Swaps in a minibinder against bacteriohemerythrin

The target was bacteriohemerythrin from an uncultured Cellulosilyticum species: MIQWKESYRIGVDIIDEQHKKLFDLAEEAEEMLELPEHSDKFDEIVEIVNELRDYVKYHFAEEEKILFEIQYSKFFKHKVAHNDFVDYIYKLDMDEIDRHQNDKILELLRALNDWLVEHVLVEDRQWSEVYKTKM

The starting minibinder was: GEAERRERIRQQALVLIPKLIDIVEKNDKIPGPDAIIRALRDAQDLAEKGKFPAFLLADLQDYHAEL

This is the structural model for those sequences.
């Protein structure tokens, strides 16, 4: 089950709030897909997934501004990982998806959760420690 | 002043970073050494002209060494 956890905080308030929103959007879509009435809500689920993907791009851009400002030594590696993930989450064509492909949406949401948890706890925590030394 | 110069350099680097990433990613799923070598040459040339941040050049060199 996709869920924001307070242990995911890295200690940079604006970024922690953005991370929480990413998990909250993914959780909302997952919960709706698991309800018996999910077919009646398919258009709403697609809308949430589209909002989630747009917010990922926004969040990565905001995070990268911080990394550039602190002159983070692994900025390029971090941005490559971000770009690779954006390419991955946009492989599913939400314009052509239909009600019989809910498994593909769930697979995307769970892959997104797994990627975010690892990225936040390993990669983002590393730069947040550098950020705190420059405050 | 110095703040204006730093912002101009940052804006120039932000224009070039997507291009460098595109070079690395478009060449294959695992970036090839030729694409990274071209990106390094471009970044070095710009850094010598004061148009590419030194920390990004060092970062790109480290990324290349990891491949």
């Amino acid at each position: 089950m996709i869920q924001w956890k307070e242990s995911y905080r890295i200690g940079v308030d604006i970024i922690d709030e953005q991370h929480k929103k990413l998990f909250d959007l993914a959780e909302e879509a997952e919960e709706m897909l698991e309800l018996p009435e999910h077919s009646d809500k398919f258009d709403e689920i697609v809308e949430i997934v589209n909002e989630l993907r747009d917010y990922v791009k926004y969040h990565f851009a905001e995070e990268e501004k911080i990394l550039f400002e602190i002159q983070y030594s692994k900025f390029f590696k971090h941005k490559v990982a971000h770009n690779d993930f954006v390419d991955y989450i946009y492989k599913l064509d939400m314009d052509e998806i239909d009600r019989h492909q809910n498994d593909k949406i769930l697979e995307l949401l769970r892959a997104l959760n797994d990627w975010l948890v690892e990225h936040v706890l390993v990669e983002d925590r590393q730069w947040s420690e550098v950020y705190k030394t420059k405050m | 002043g110095e703040a204006e110069r730093r912002e101009r350099i940052r804006q120039q680097a932000l224009v070039l970073i997507p291009k460098l990433i595109d070079i690395v990613e478009k060449n294959d799923k695992i970036p090839g050494p030729d694409a990274i070598i071209r990106a390094l040459r471009d970044a070095q040339d710009l850094a010598e002209k004061g148009k590419f941040p030194a920390f990004l050049l060092a970062d790109l060199q480290d990324y290349h060494a990891e491949l």

All structures and binding outcomes here came from a prediction model, and none was measured.

Candidate 1 carried Y63→F in binder helix 3, and the predicted verdict was neutral. The parent, here the starting design, had no reliable pose. F63 lay against target F76, K77 and V80, but shedding the hydroxyl brought no clear advantage, and the swap was not kept.

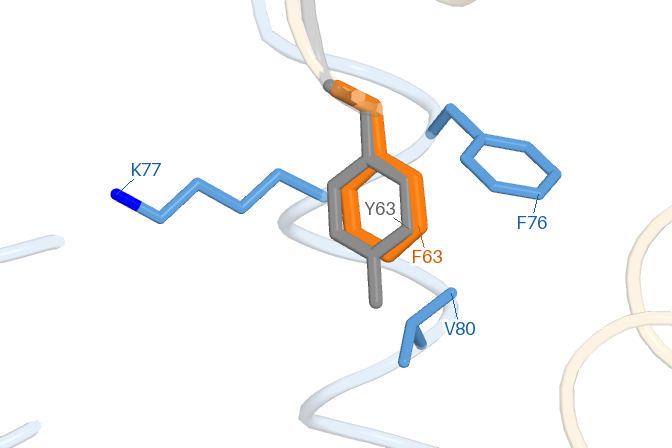
Y63→F beside target F76, K77 and V80, with the old side chain gray, the new one orange and target residues blue. Here and below, any dashes link polar atoms that lie close in one sampled model; the discussion ignores those that don't recur across predictions.

With E25→R in helix 1, the modeled grip neither tightened nor loosened. Reversing the charge left the binder without a dependable placement, and the parent stayed.

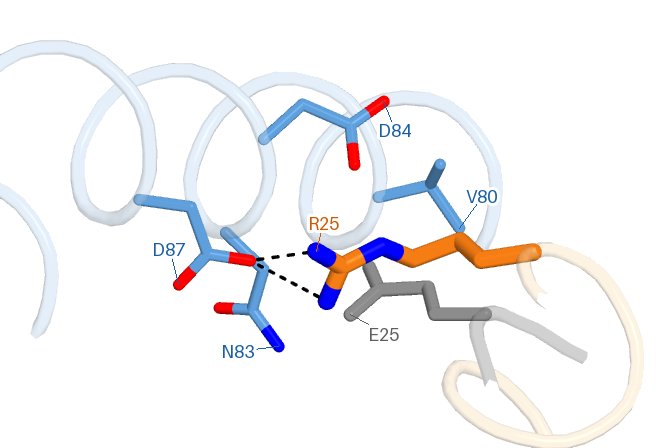
E25→R with target V80, N83, D84 and D87.

Candidate 3 combined E25→F in helix 1 with D59→Y in helix 3, and predicted binding went down. Two acids became aromatics, but with no trustworthy pose before or after, contacts could not explain the loss.

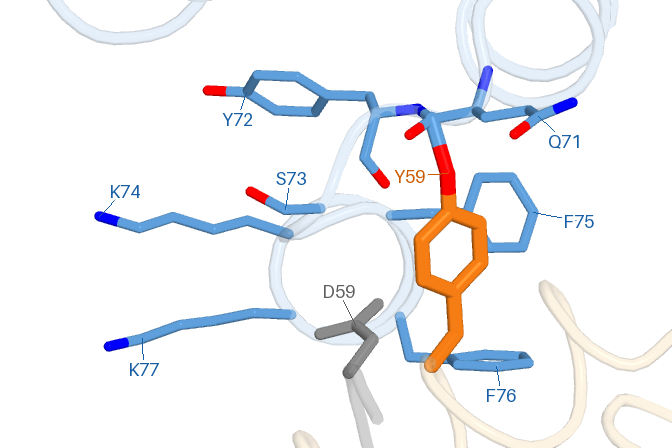
D59→Y with target Q71 through K77.

After I21→T in helix 1, predicted affinity was about the same. The smaller, more polar side chain left the pose unresolved and was not adopted.

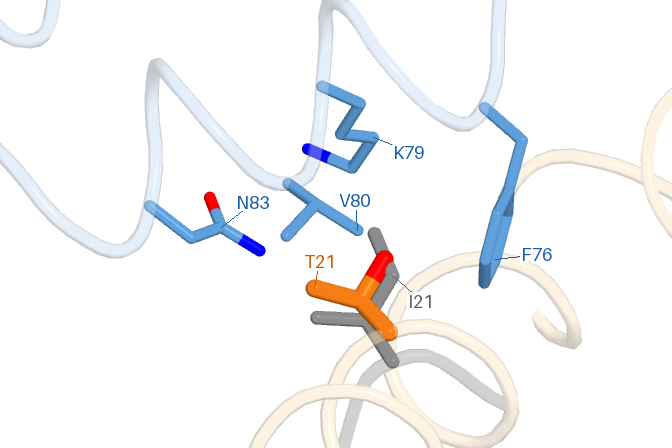
I21→T with target F76, K79, V80 and N83.

I17→L, also in helix 1, appeared to leave modeled binding unaffected. Moving the branch of this aliphatic side chain produced no settled interface, so the starting design remained the parent.

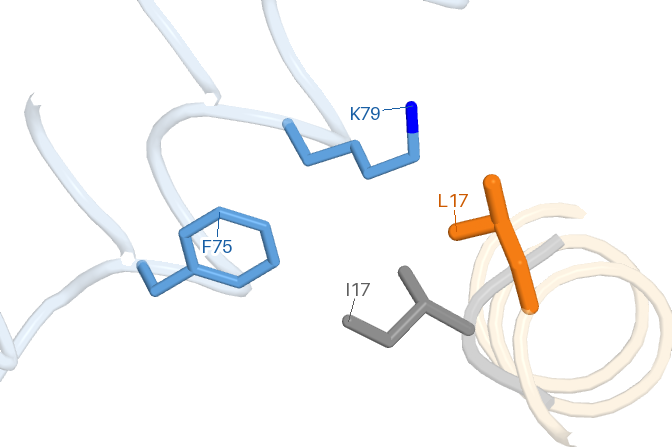
I17→L with target F75 and K79.

Applied together, R10→Y in helix 1 and F55→M in helix 3 strongly favored predicted binding. A defined pose emerged, with M55 resting on target Q71 and F75, while Y10 made no lasting contact with the target. This candidate alone could not show which swap was responsible. It became the parent, carrying both.

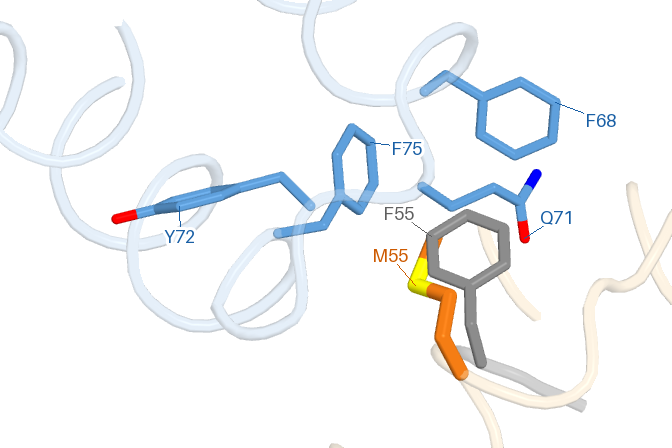
F55→M with target F68, Q71, Y72 and F75.

Candidate 7 carried A35→M in helix 2, and the predicted verdict was a large loss. A35 had sat against target N83 and D84, with a backbone hydrogen bond to N83. With methionine the pose became unreliable, suggesting that this close approach left little room for a long side chain.

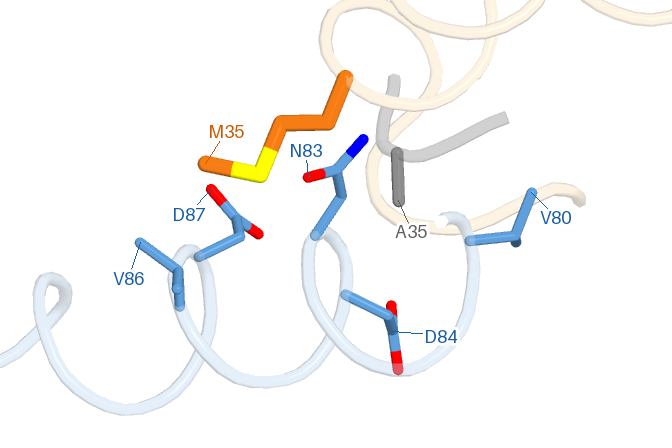
A35→M with target V80, N83, D84, V86 and D87.

With A39→W and L40→D in helix 2, the modeled grip loosened sharply. A39 had touched target F76 and K79, L40 had touched F76, and the variant had no credible pose. Either the added bulk or a charge beside the target's aromatic ring could have been responsible.

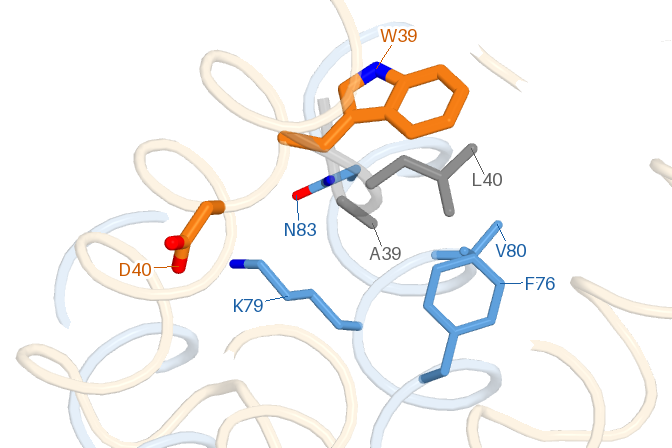
A39→W and L40→D laid onto the parent's pose, with target F76, K79, V80 and N83.

For L56→I in helix 3, predicted binding fell steeply. L56 had only grazed target F75 and F76, whereas I56 packed against F68 and F75. Meanwhile binder M55 lost target F75 and picked up S73. The β-branched isoleucine may have displaced its neighbor, so closer packing at one position did not make a better interface.

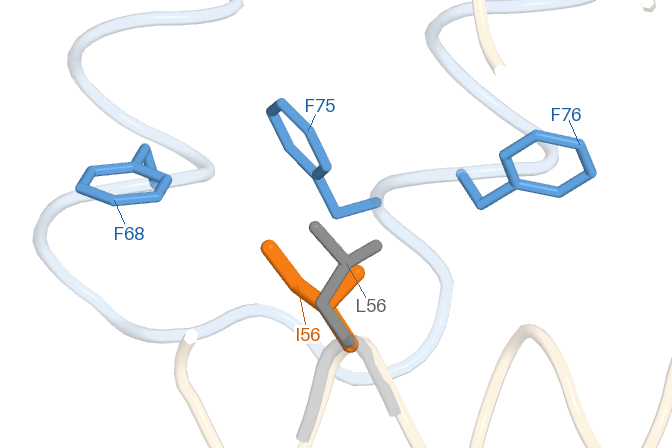
L56→I with target F68, F75 and F76.

After I36→A in helix 2 and D59→E in helix 3, predicted affinity decreased and the pose changed. Alanine gave up the contact I36 had with target V80. D59 had packed on target K74 and F76 and hydrogen-bonded to the backbone of F75 and F76. The longer E59 kept all of these, adding contact with S73 and a bond to the K77 backbone. The extra reach did not make the pair worthwhile, though neither swap could be blamed alone.

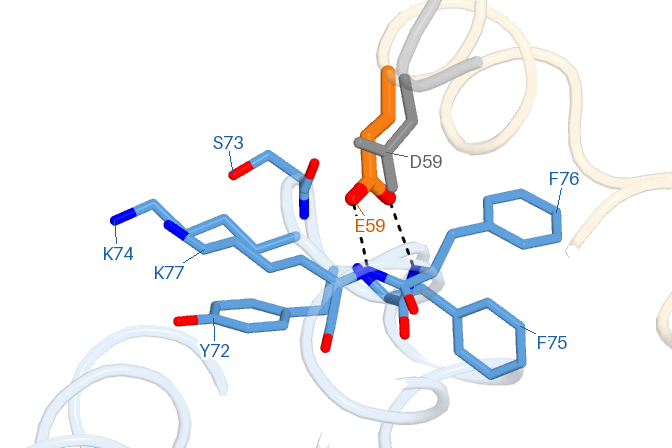
D59→E with target Y72 through K77.

M55→F, restoring the original residue in helix 3, appeared to enhance modeled binding. Where methionine had reached only target Q71 and F75, the ring also met F68 and Y72, and binder L56 settled onto F75. A broad aromatic face plausibly suited this cluster of target rings. The candidate became the parent. It differed from the start only by R10→Y, which isolated that swap as the source of the earlier gain, although contacts did not explain why.

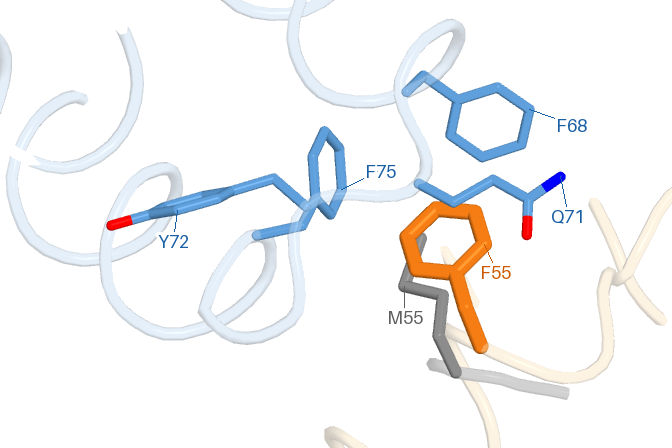
M55→F with target F68, Q71, Y72 and F75.

Applied to the new parent, F55→N strongly disfavored predicted binding. The packing against target F68, Q71, Y72 and F75 gave way to an uncertain pose. A short polar amide was probably a poor cover for so aromatic a patch.

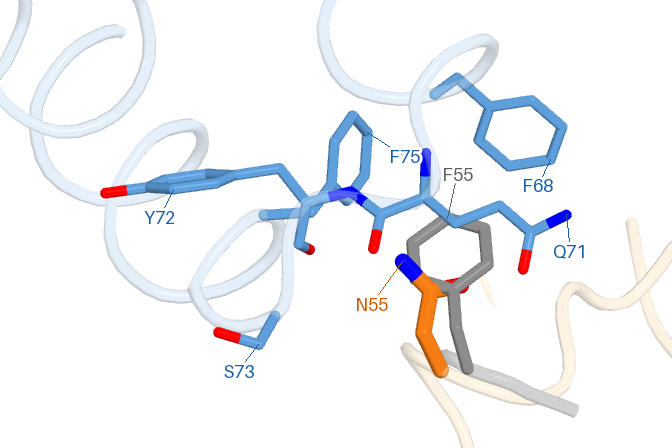
F55→N laid onto the parent's pose, with target F68, Q71, Y72, S73 and F75.

Candidate 13 carried L40→F in helix 2, and the predicted verdict was a large loss. L40 had packed on target F76, but F40 found no stable partner. The binder shifted, pulling A35 away from target N83 and D84. A new salt bridge from binder E7 to target K65, and packing of Y10 on target K65 and F68, did not compensate. The ring was probably too bulky for the leucine's place.

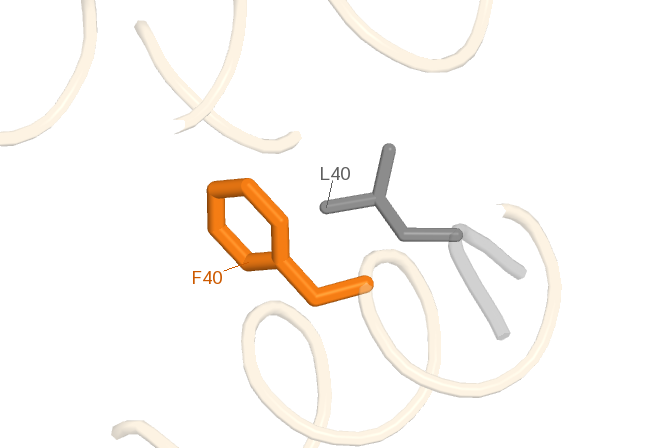
L40→F, with the parent laid onto the new pose and no target residue close enough to draw.

With A35→N in helix 2 and E66→Q in helix 3, the modeled grip loosened greatly. Position 35 lost target N83 and D84, and the uncharged Q66 lost the salt bridge to target K77. As the pose moved, binder I36 left V80 and R38 left N83 and D87, while Y10 met target K65 and F68 and I17 met F75. Crowding at position 35 would fit the methionine result, but the missing charge could also have mattered.

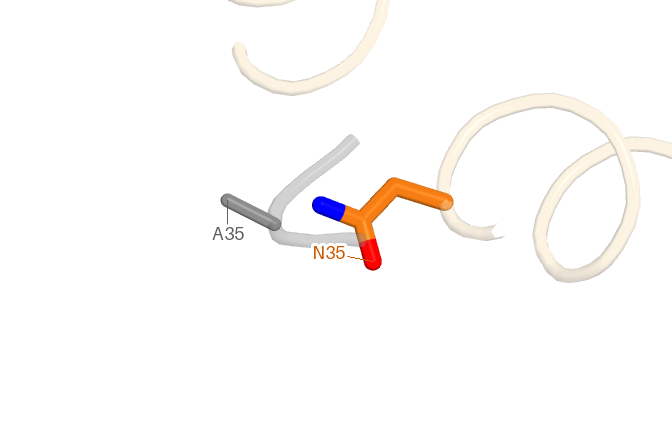
A35→N, with the parent laid onto the new pose and no target residue close enough to draw.

For L40→Y, predicted binding dropped a long way. As with phenylalanine, position 40 lost target F76, A35 lost N83 and D84, and binder E7 and Y10 moved onto target K65, with Y10 also meeting F68. Two rings behaving alike pointed to size and shape more than to the hydroxyl.

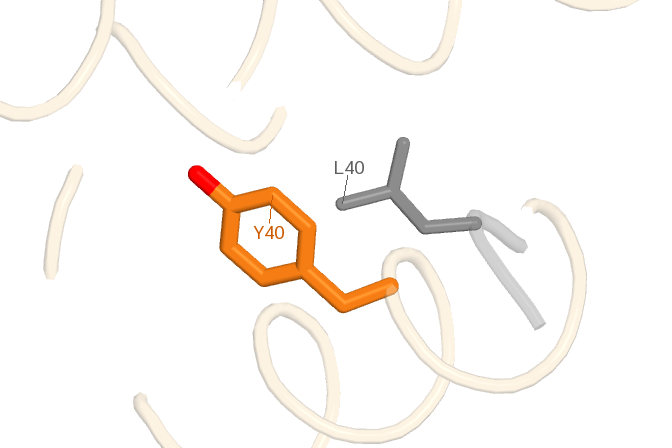
L40→Y, with the parent laid onto the new pose and no target residue close enough to draw.

After Y63→L in helix 3, predicted affinity decreased greatly. Y63 had packed on target F76, and leucine left no convincing pose. Phenylalanine had been neutral here, albeit in the starting design, so the aromatic ring seemed to be what mattered.

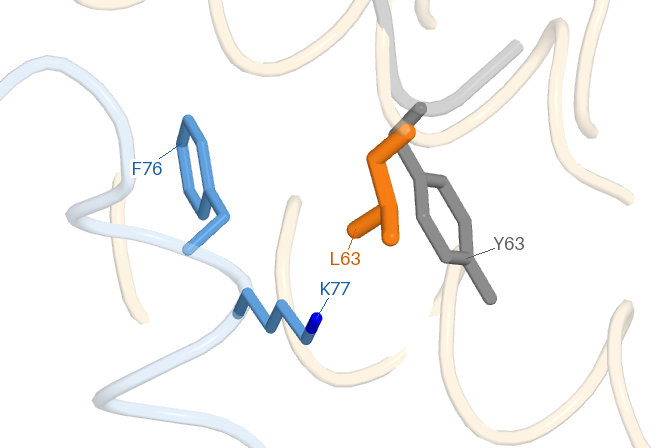
Y63→L with target F76 and K77.

A39→Y in helix 2 appeared to impair modeled binding severely. Alanine had fitted against target F76 and K79, and with tyrosine the binder could no longer be placed reliably. Here a ring did the damage with L40 intact, suggesting a space sized for a small residue.

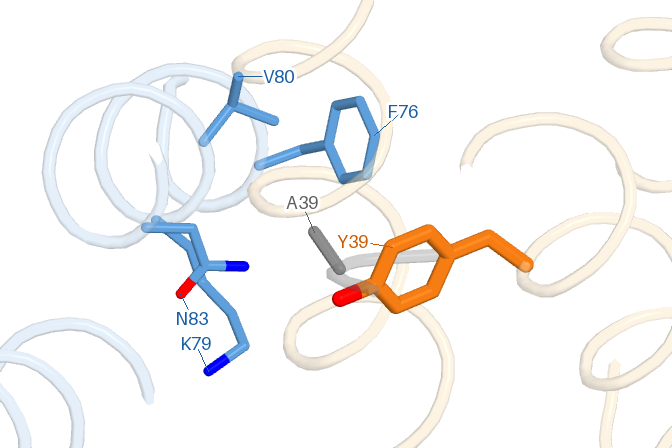
A39→Y laid onto the parent's pose, with target F76, K79, V80 and N83.

Applied to the parent, F55→L strongly disfavored predicted binding. Leucine kept target Q71 but lost F68, Y72 and F75, and binder L56 also came off F75. Hydrophobicity alone seemed insufficient, since methionine, leucine and asparagine had all fallen short of the ring.

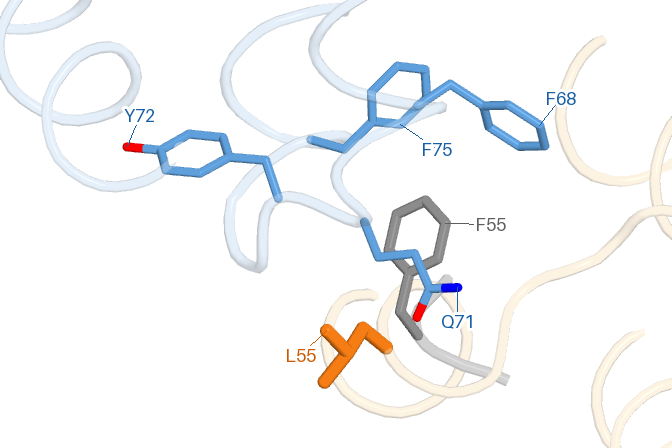
F55→L with target F68, Q71, Y72 and F75.

Candidate 19 paired G32→R, in the loop before helix 2, with I36→R, and the predicted verdict was a loss. G32 had only brushed target D84, whereas R32 packed against it and formed a salt bridge. R36 kept target V80 but lost the contact I36 had with F76. Lost nonpolar packing, or the loss of glycine's flexibility, may have outweighed the new charge pair.

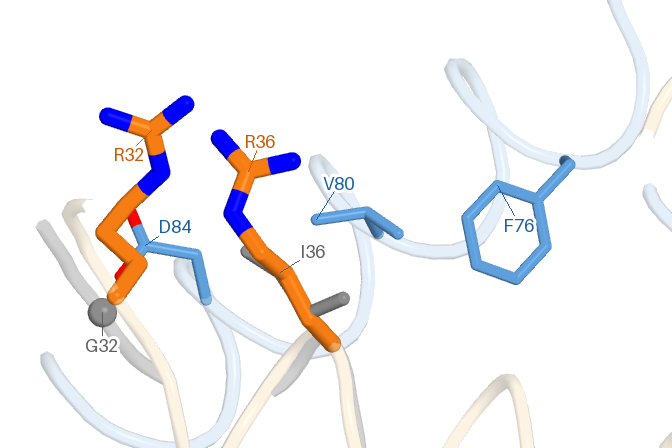
G32→R and I36→R with target F76, V80 and D84.

The best design was candidate 11, the starting sequence with R10→Y alone. It had a confident modeled interface and was predicted to bind far better than the start: GEAERRERIYQQALVLIPKLIDIVEKNDKIPGPDAIIRALRDAQDLAEKGKFPAFLLADLQDYHAEL

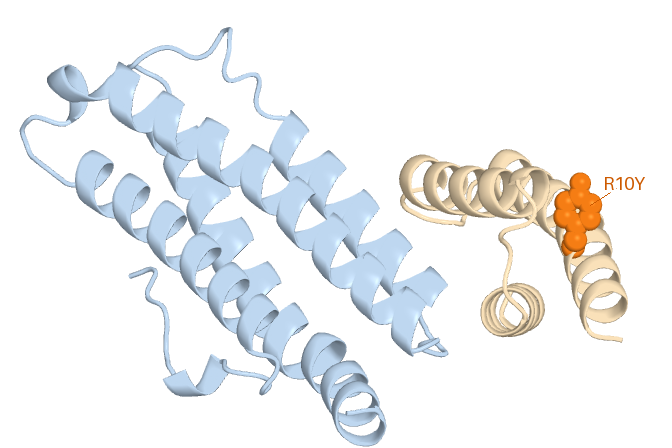
The final complex, with the target pale blue, the binder pale orange and the side chain that differs from the start as orange spheres.

The predictions favored a binder that covered the target's aromatic residues using helices 2 and 3. Target F76 was the hub, met by binder I36, A39, L40, D59, L60 and Y63. There the preference was for a small residue at 39, leucine over a ring at 40, and a ring over leucine at 63. The neighboring patch of target F68, Q71, Y72 and F75 favored phenylalanine at 55, supported by L56 on F75 and by L46 and P53 on F68. Alanine suited the close approach of position 35 to target N83 and D84.

Polar contacts surrounded this core, though none was tested alone. Binder D59 bonded to the backbone of target F75 and F76, and binder R38, D42 and E66 formed salt bridges with target D87, K79 and K77, respectively. Tyrosine was favored over arginine at binder position 10 despite making no steady contact.

The predictions argued against bulk at 35, 39 and 40, isoleucine at 56, and giving up the ring at 55 or 63. New contacts elsewhere did not make up for disturbing the fit around the target's aromatic side chains.